# Substitutions in a minibinder against aminodeoxychorismate lyase

The target is aminodeoxychorismate lyase from Sordariomycetes.

Target sequence: MATTTEAPLLLFTTLRYDPLLLPGFVSPTESSPFAPLYMLPYHRDRILRAATHFKWPAVVSLLSGDSGLETLSSFIFSSLSDEQRSHPNRIRVTVSEKGELGITISPAPQVPSTANFFPNSLPQPGTNIPSLCLMGTSTPFEVLVDTQRSKKSAYTHFKTTKRQIYDEARKRHGIALTDRKEVLIVSEDGEVMEGSIATPYFWRDGRWVTPPVGEGEGETEGDWGSGGNAGTTRRWALERGIAVEQVVRANSLVDEEECWLSNGGRGFYFGKVKLG

Starting binder sequence: NEALEAAKELVEIGSTKSYFRAFMMELAKAMDLDEDEVRDLVDKYSNSEVVEILYDKYGEKALNAMDGLYDIQ

Folding the sequences together gives this model.
Amino acid sequence: MATTTEAPLLLFTTLRYDPLLLPGFVSPTESSPFAPLYMLPYHRDRILRAATHFKWPAVVSLLSGDSGLETLSSFIFSSLSDEQRSHPNRIRVTVSEKGELGITISPAPQVPSTANFFPNSLPQPGTNIPSLCLMGTSTPFEVLVDTQRSKKSAYTHFKTTKRQIYDEARKRHGIALTDRKEVLIVSEDGEVMEGSIATPYFWRDGRWVTPPVGEGEGETEGDWGSGGNAGTTRRWALERGIAVEQVVRANSLVDEEECWLSNGGRGFYFGKVKLG
Amino acid sequence: NEALEAAKELVEIGSTKSYFRAFMMELAKAMDLDEDEVRDLVDKYSNSEVVEILYDKYGEKALNAMDGLYDIQ
């Protein structure tokens, strides 16, 4: 866990690389020219929106357009060894204000199938959830609600290395890296912003909803909805109608309610709210 | 134990020894284990045997740790 005093501010994104995302393992409608990288164009767009907000013209120039997407793709693929290309990896890409790309590549757990990466829909509450958890466990993630409110800011809306709000929330709830737990970050207005590592989805009014973020179009916290990040899998789900944006108040959450989570590493996965 | 057997099958079928070693070194860091000891286990035993040895010692914590290693930071 990084501290705010140890490194300059970097923009970053974390995504899964997995050979199972290649053609032949996923349906043709799920294939991507950037397979085996999970949702790479959304990751580029997310960095670019942050760079635009922070006024980092070197990054905007580097990553804009089709050529920017190819630059990012080539950087990642050229960084993988032949061995790494044959297995799943977690890839963390950073970029400095000067446009300097960095990368960390770590082994990621294998999955038995790709069912969680491109769901047609999320199962409504009460549906038997297939055992799609990594390593064969079907236990839902325990989803906690932070006891302290957090201010909406550029550091909640954009993905940067300044993550103290999220790290402190996880620490407040005793969440170790090895726990199957998430904690929901709550704005000063009492609205769920997002999870500490994932986008949450809740069942309201007969549909899956996720807190609004203004889709990254605004320039200030007033334009950022409930204040969370416009995550990559979140964007994918909204574009396909799997979920819609709707404010979720923290006090509307009910103990044991079923929810879903998503991020660029795990895809979509099952959770249950746990109130103390 | 069904979860243990599923984990053993997954690492035995889908992992080269080199990849498995890298994965276990990440696990050792995440669980605050003695890295030299884990490395010795990986070098001595098959992938599935290493998983079973860690499960015998740490229970479900070992399986949860392997699942959690790729959470986004």

All structures and binding outcomes here are computed predictions, not measurements.

## Design 1: Y19S

Q: Y19S, in binder helix 2: keep or toss, binding-wise?

A: Toss; predicted binding is far worse than for the starting design. The tyrosine rests against target H87, P88 and P107 and hydrogen-bonds to the backbone of target A108. With serine, the binder finds no reliable placement. Serine retains a hydroxyl, but probably lacks the reach and broad surface that the ring supplies.

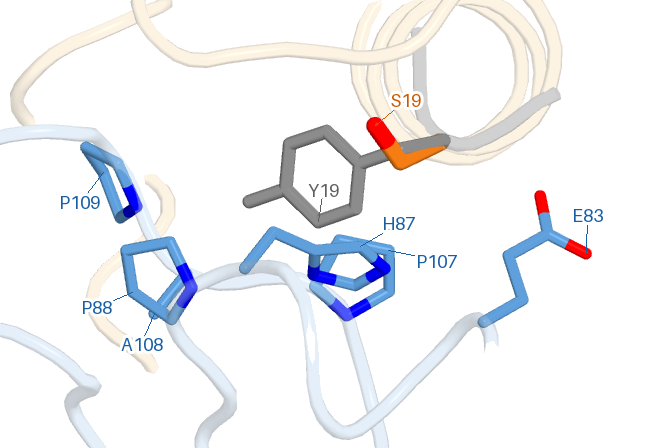
Y19S, with the old side chain in gray, the new one in orange, and target residues including H87, P88, P107 and A108 in blue. Each close-up shows one of several predicted models, with close polar atoms joined by dashes; the description keeps to bonds found in a majority of the models.

## Design 2: T16S

Q: Is T16S, in the loop before binder helix 2, an improvement over the current lead?

A: No, it is predicted to be on par, so the starting design stays. Threonine hydrogen-bonds to target E83 and leans on target H87, while serine hydrogen-bonds to both. The shared hydroxyl appears to matter more than threonine's extra methyl group.

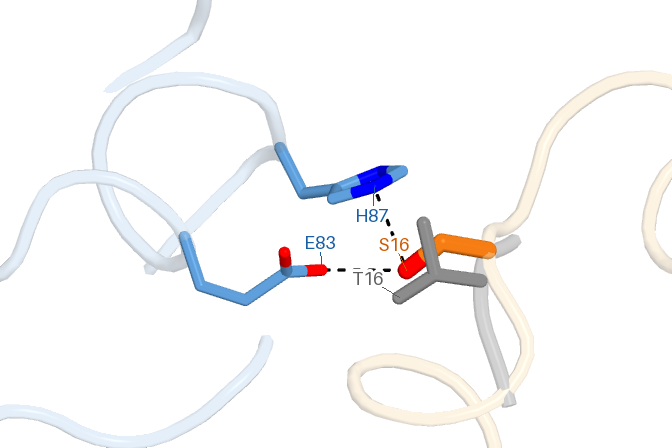
T16S beside target E83 and H87.

## Design 3: S15N

Q: How does the loop substitution S15N alter the way the binder recognises the target?

A: Modelled recognition is essentially unchanged, and S15 is retained. Serine hydrogen-bonds to target Q110, whereas asparagine only grazes that residue and target H87. Binder G14 also loses its backbone hydrogen bond to Q110, but binder Y70 gains a bond to the Q110 backbone, which may compensate.

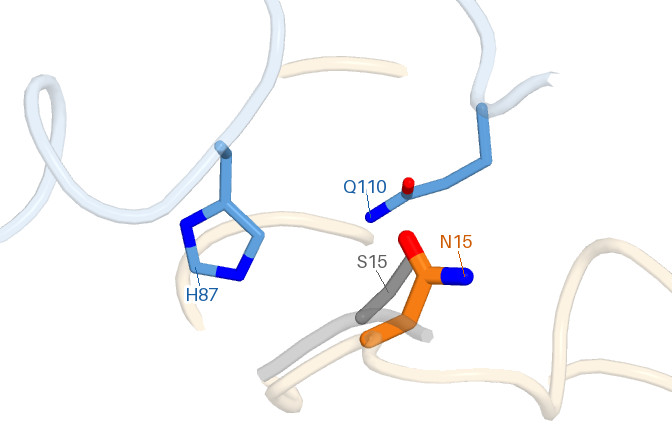
S15N with target H87 and Q110.

## Design 4: A30L

Q: What is the expected binding outcome of A30L, in helix 2, relative to the current lead?

A: Binding is likely improved, and A30L is carried forward. Alanine scarcely reaches target L177 and T178, while leucine settles against both. The longer nonpolar side chain plausibly fills a gap and shields this partly hydrophobic target loop from water.

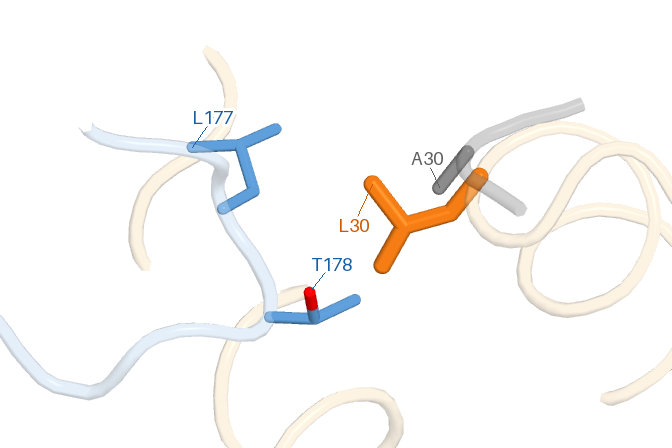
A30L next to target L177 and T178.

## Design 5: A65G

Q: Will the target be bound less tightly after A65G, in binder helix 5?

A: Yes, far less tightly according to the prediction, so A65 stays. Its methyl group sits against target T178, and the glycine variant has no dependable bound arrangement. Glycine removes that methyl and makes the backbone more flexible, so it may both leave a cavity and loosen the helix.

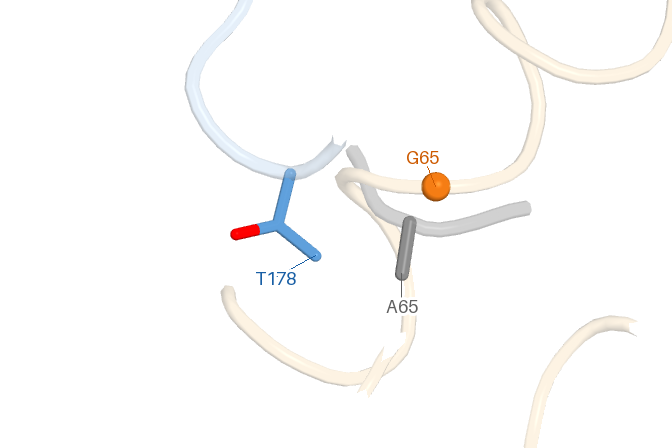
A65G laid onto the earlier design's pose, near target T178.

## Design 6: Q73W

Q: Say Q73W is introduced at the binder's C-terminus. Gain, loss, or no real change in binding?

A: A predicted loss, and the substitution is dropped. Glutamine only brushes target T14, R90 and R92. Tryptophan lies against target I197, but binder Y19 loses contact with target Q110, and binder F23 with target A108. Accommodating the bulky ring may cost more along helix 2 than it earns locally.

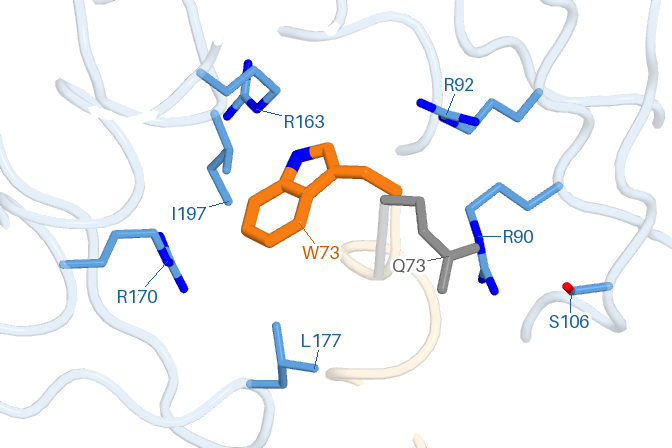
Q73W among target residues including R90, R92 and I197.

## Design 7: Y19E

Q: For binding, is Y19E in helix 2 one to keep or toss?

A: Toss; computed binding worsens greatly. In the current lead, tyrosine touches target H87, P88, P107 and Q110 and hydrogen-bonds to the target's A108 backbone. The glutamate variant cannot be placed with confidence. A carboxylate is costly to remove from water and probably makes a poor replacement for an aromatic ring against prolines.

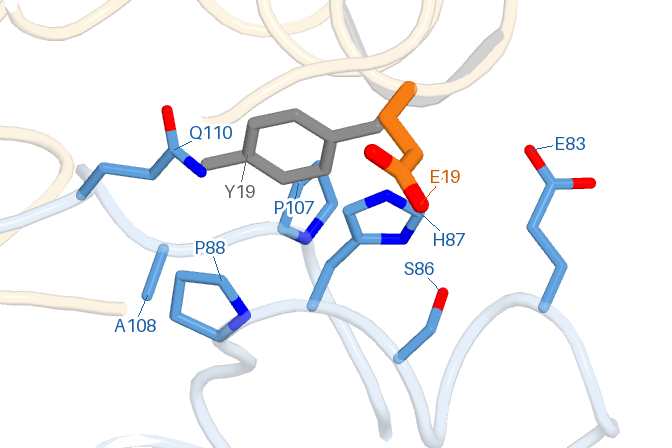
Y19E overlaid on the earlier pose, with target residues including H87, P88, P107 and Q110.

## Design 8: E26L

Q: Does E26L, in helix 2, improve on the current lead for binding the target?

A: No, it is a predicted step backward, and E26 remains. Both side chains contact target P107. Elsewhere, the binder's Y70 backbone gains a hydrogen bond to target R90, but binder T16, F23 and L30 lose their packing against target H87, A108 and L177, respectively. Leucine seems to disturb the surrounding fit, even though its immediate partner is nonpolar.

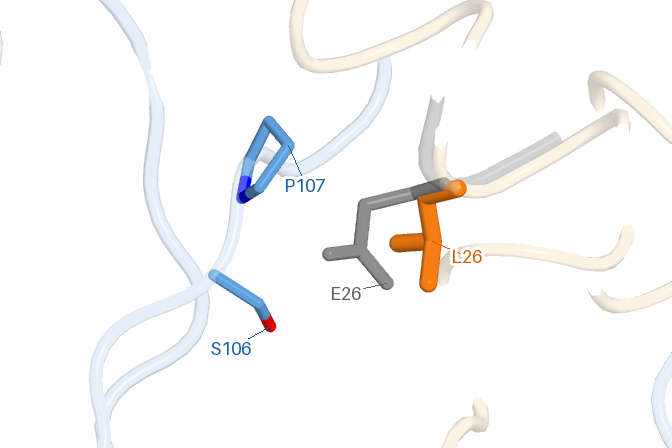
E26L alongside target S106 and P107.

## Design 9: Y19K

Q: What does Y19K, in helix 2, do to recognition of the target?

A: Predicted recognition worsens sharply, so the current lead stands. Tyrosine's ring contacts and its bond to the target's A108 backbone give way to a complex with no trustworthy geometry. Since serine, glutamate and lysine all fare badly, the likely problem is the missing tyrosine shape rather than any particular charge.

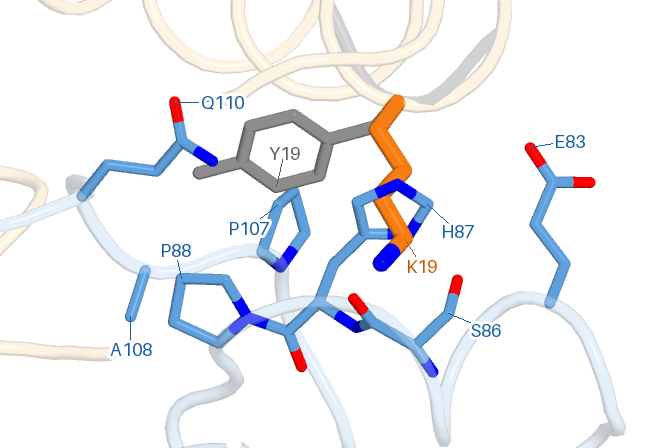
Y19K laid onto the earlier pose, with target residues including H87, P88, P107 and A108.

## Design 10: T16H

Q: How is the loop substitution T16H expected to affect binding relative to the current lead?

A: Binding is likely impaired, and T16 is kept. In the current lead, threonine both touches and hydrogen-bonds to target H87. Histidine makes no lasting target contact, and target Q110 loses its packing with binder L10 and its hydrogen bonds with binder G14 and S15. Given that serine is tolerated, this position appears to suit a small hydroxyl-bearing residue better than a ring.

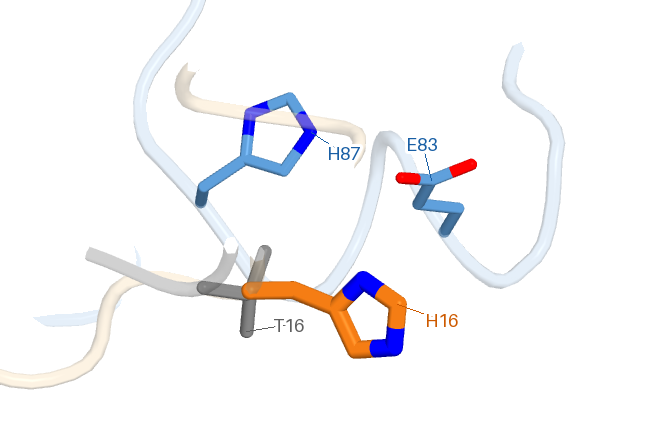
T16H near target E83 and H87.

## Design 11: F23L

Q: Will the binder hold the target less tightly after F23L, in helix 2?

A: No, more tightly in the prediction, and F23L joins A30L in the current lead. Leucine covers the same target residues as phenylalanine: P107, A108 and P109. Binder Y19 gains a hydrogen bond to the target's Q110 backbone, while binder T16 stops resting against target H87. The smaller side chain may let helix 2 seat more comfortably along this stretch.

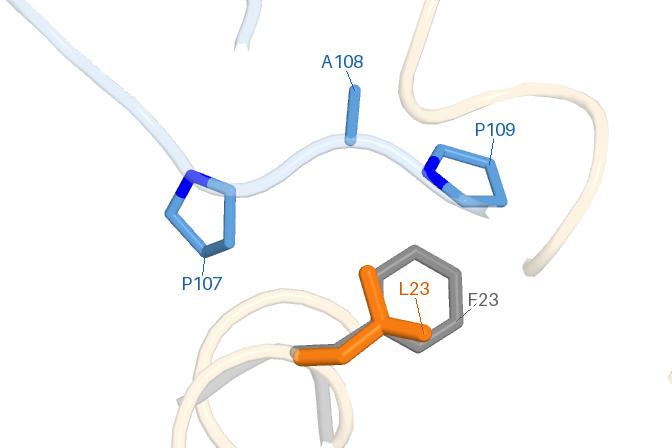
F23L with target P107, A108 and P109.

## Design 12: Y19N

Q: Suppose helix 2 carries Y19N. Does binding gain, lose, or stay much the same?

A: It loses in the model, so tyrosine stays. Asparagine touches and hydrogen-bonds to target H87, but gives up tyrosine's contacts with target P88 and P107 and its bonds to the A108 and Q110 backbone. Binder Y70 trades a bond to the target's P109 backbone for contact with Q110, and binder D71 leaves target I197. A short amide apparently serves only one edge of the site that tyrosine spans.

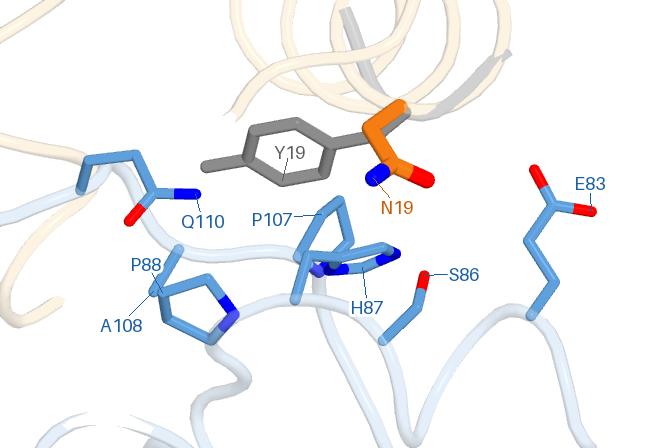
Y19N amid target residues including H87, P88, P107, A108 and Q110.

## Design 13: L23I

Q: L23I, in helix 2: keep or toss, as far as binding goes?

A: Toss; predicted binding is far worse. Isoleucine retains target P107 and A108 but misses P109. Also lost are binder L10's contact with target M135 and the hydrogen bonds from binder S18 to target E83 and from binder Y70 to the target's P109 backbone. Isoleucine branches closer to the backbone than leucine or phenylalanine, which may put its bulk in the wrong place.

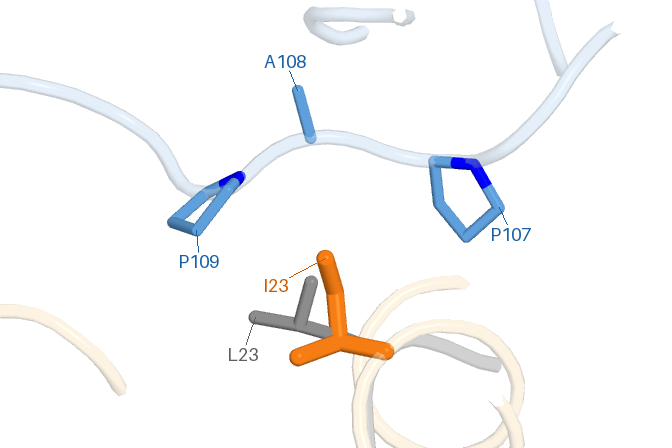
L23I beside target P107, A108 and P109.

## Design 14: S15G

Q: Is the S15G loop variant an improvement over the current lead?

A: No, computed binding is about level, and it is not adopted. Serine by now only skims target Q110, and glycine has no persistent contact. Binder D67 gains packing with target R180, and binder Y70 with Q110. Meanwhile Y70 loses target R16 and its bond to the target's P109 backbone, and binder D71 loses target I197. Together with S15N, this suggests that the side chain here contributes little.

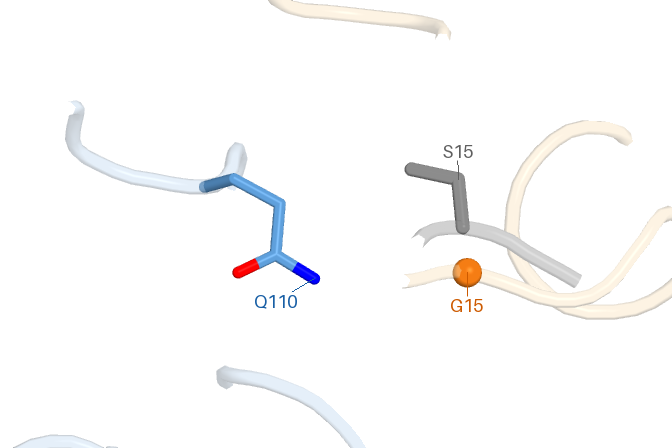
S15G near target Q110.

## Design 15: I72G

Q: How does I72G, in the binder's C-terminal tail, change recognition of the target?

A: Modelled recognition improves, and I72G enters the current lead. Isoleucine lies against target R90 and L177, with its backbone hydrogen-bonded to R90. Glycine's backbone bonds to target T14 instead. Binder D67 and Y70 change contacts just as they do with S15G, so those shifts alone are unlikely to explain the gain. Glycine's flexibility may let the tail take a more favorable path.

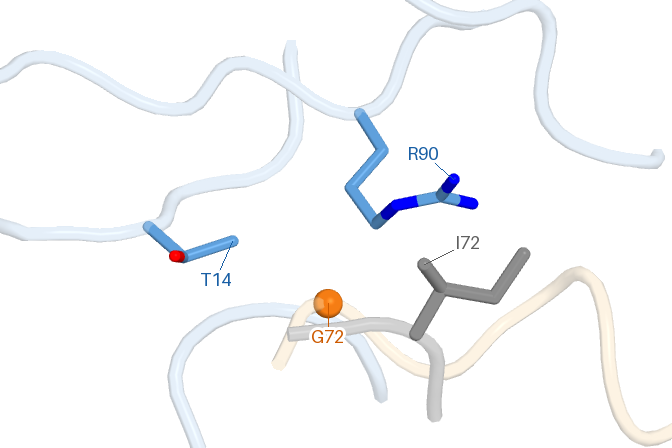
I72G with target T14 and R90, the old binder laid onto the new pose.

## Design 16: L69W

Q: Relative to the current lead, what binding outcome is expected from L69W, in helix 5?

A: Binding is predicted to be severely impaired, so L69 stays. Leucine nestles against target P109 while its backbone hydrogen-bonds to target R90. Tryptophan instead leans on R90, and the whole binder shifts. Binder E26 gains a salt bridge to R90, and binder Q73 gains a backbone bond to target I197 and contact with A198. However, binder L10 leaves target V111 and P112, and binder L23 leaves P109. The large ring probably pries the binder away from this proline-rich loop.

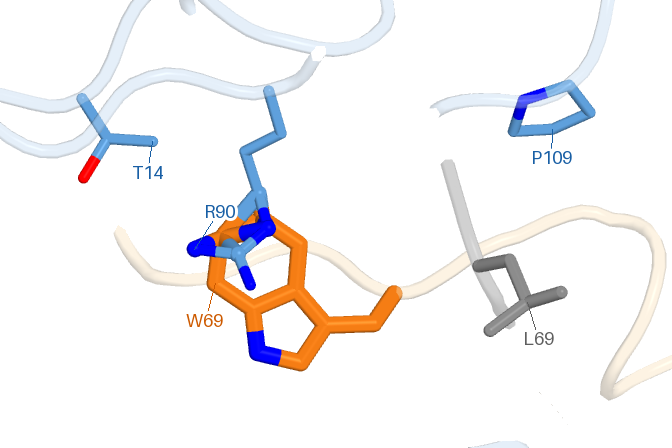
L69W with target T14, R90 and P109.

## A30L + F23L + I72G

The best design overall carries A30L + F23L + I72G. It is predicted to bind far better than the starting design, and its interface is modelled with confidence.

Final binder sequence: NEALEAAKELVEIGSTKSYFRALMMELAKLMDLDEDEVRDLVDKYSNSEVVEILYDKYGEKALNAMDGLYDGQ

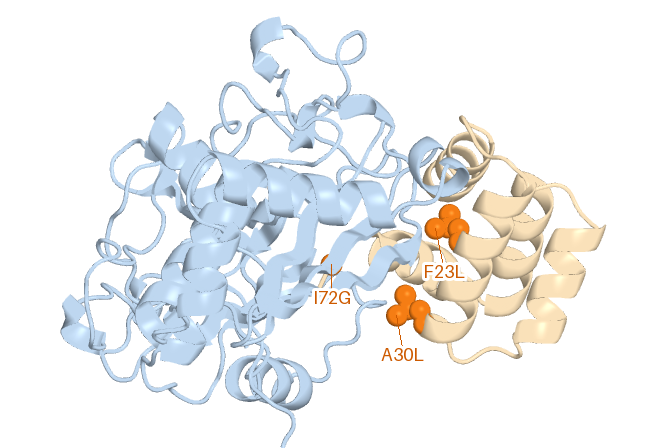
The final complex, with the target in pale blue, the binder in pale orange and the side chains that differ from the start as orange spheres.

## What this target wants from a binder

The predictions favor a close fit along the target loop from P107 to P112. Binder position 19 does best with tyrosine, which combines ring packing with a hydrogen bond to the target backbone. Position 23 prefers leucine to phenylalanine and strongly disfavors isoleucine. At the target's L177 and T178 patch, the favored binder residues are leucine at 30 and alanine at 65.

Binder L10, M66 and Y70 add contacts around target M135, while binder D67 forms salt bridges with target R180 and R266, and binder D71 with R266. This suggests nonpolar or aromatic residues for the first group and acidic ones for the second, though no substitution tests them.

In the binder's loops, the predictions tolerate serine, asparagine or glycine at 15, and favor threonine or serine at 16 and glycine at 72. They argue against small polar or charged residues at 19, histidine at 16, leucine in place of glutamate at 26, glycine within the helix at 65, and tryptophan at 69 or 73.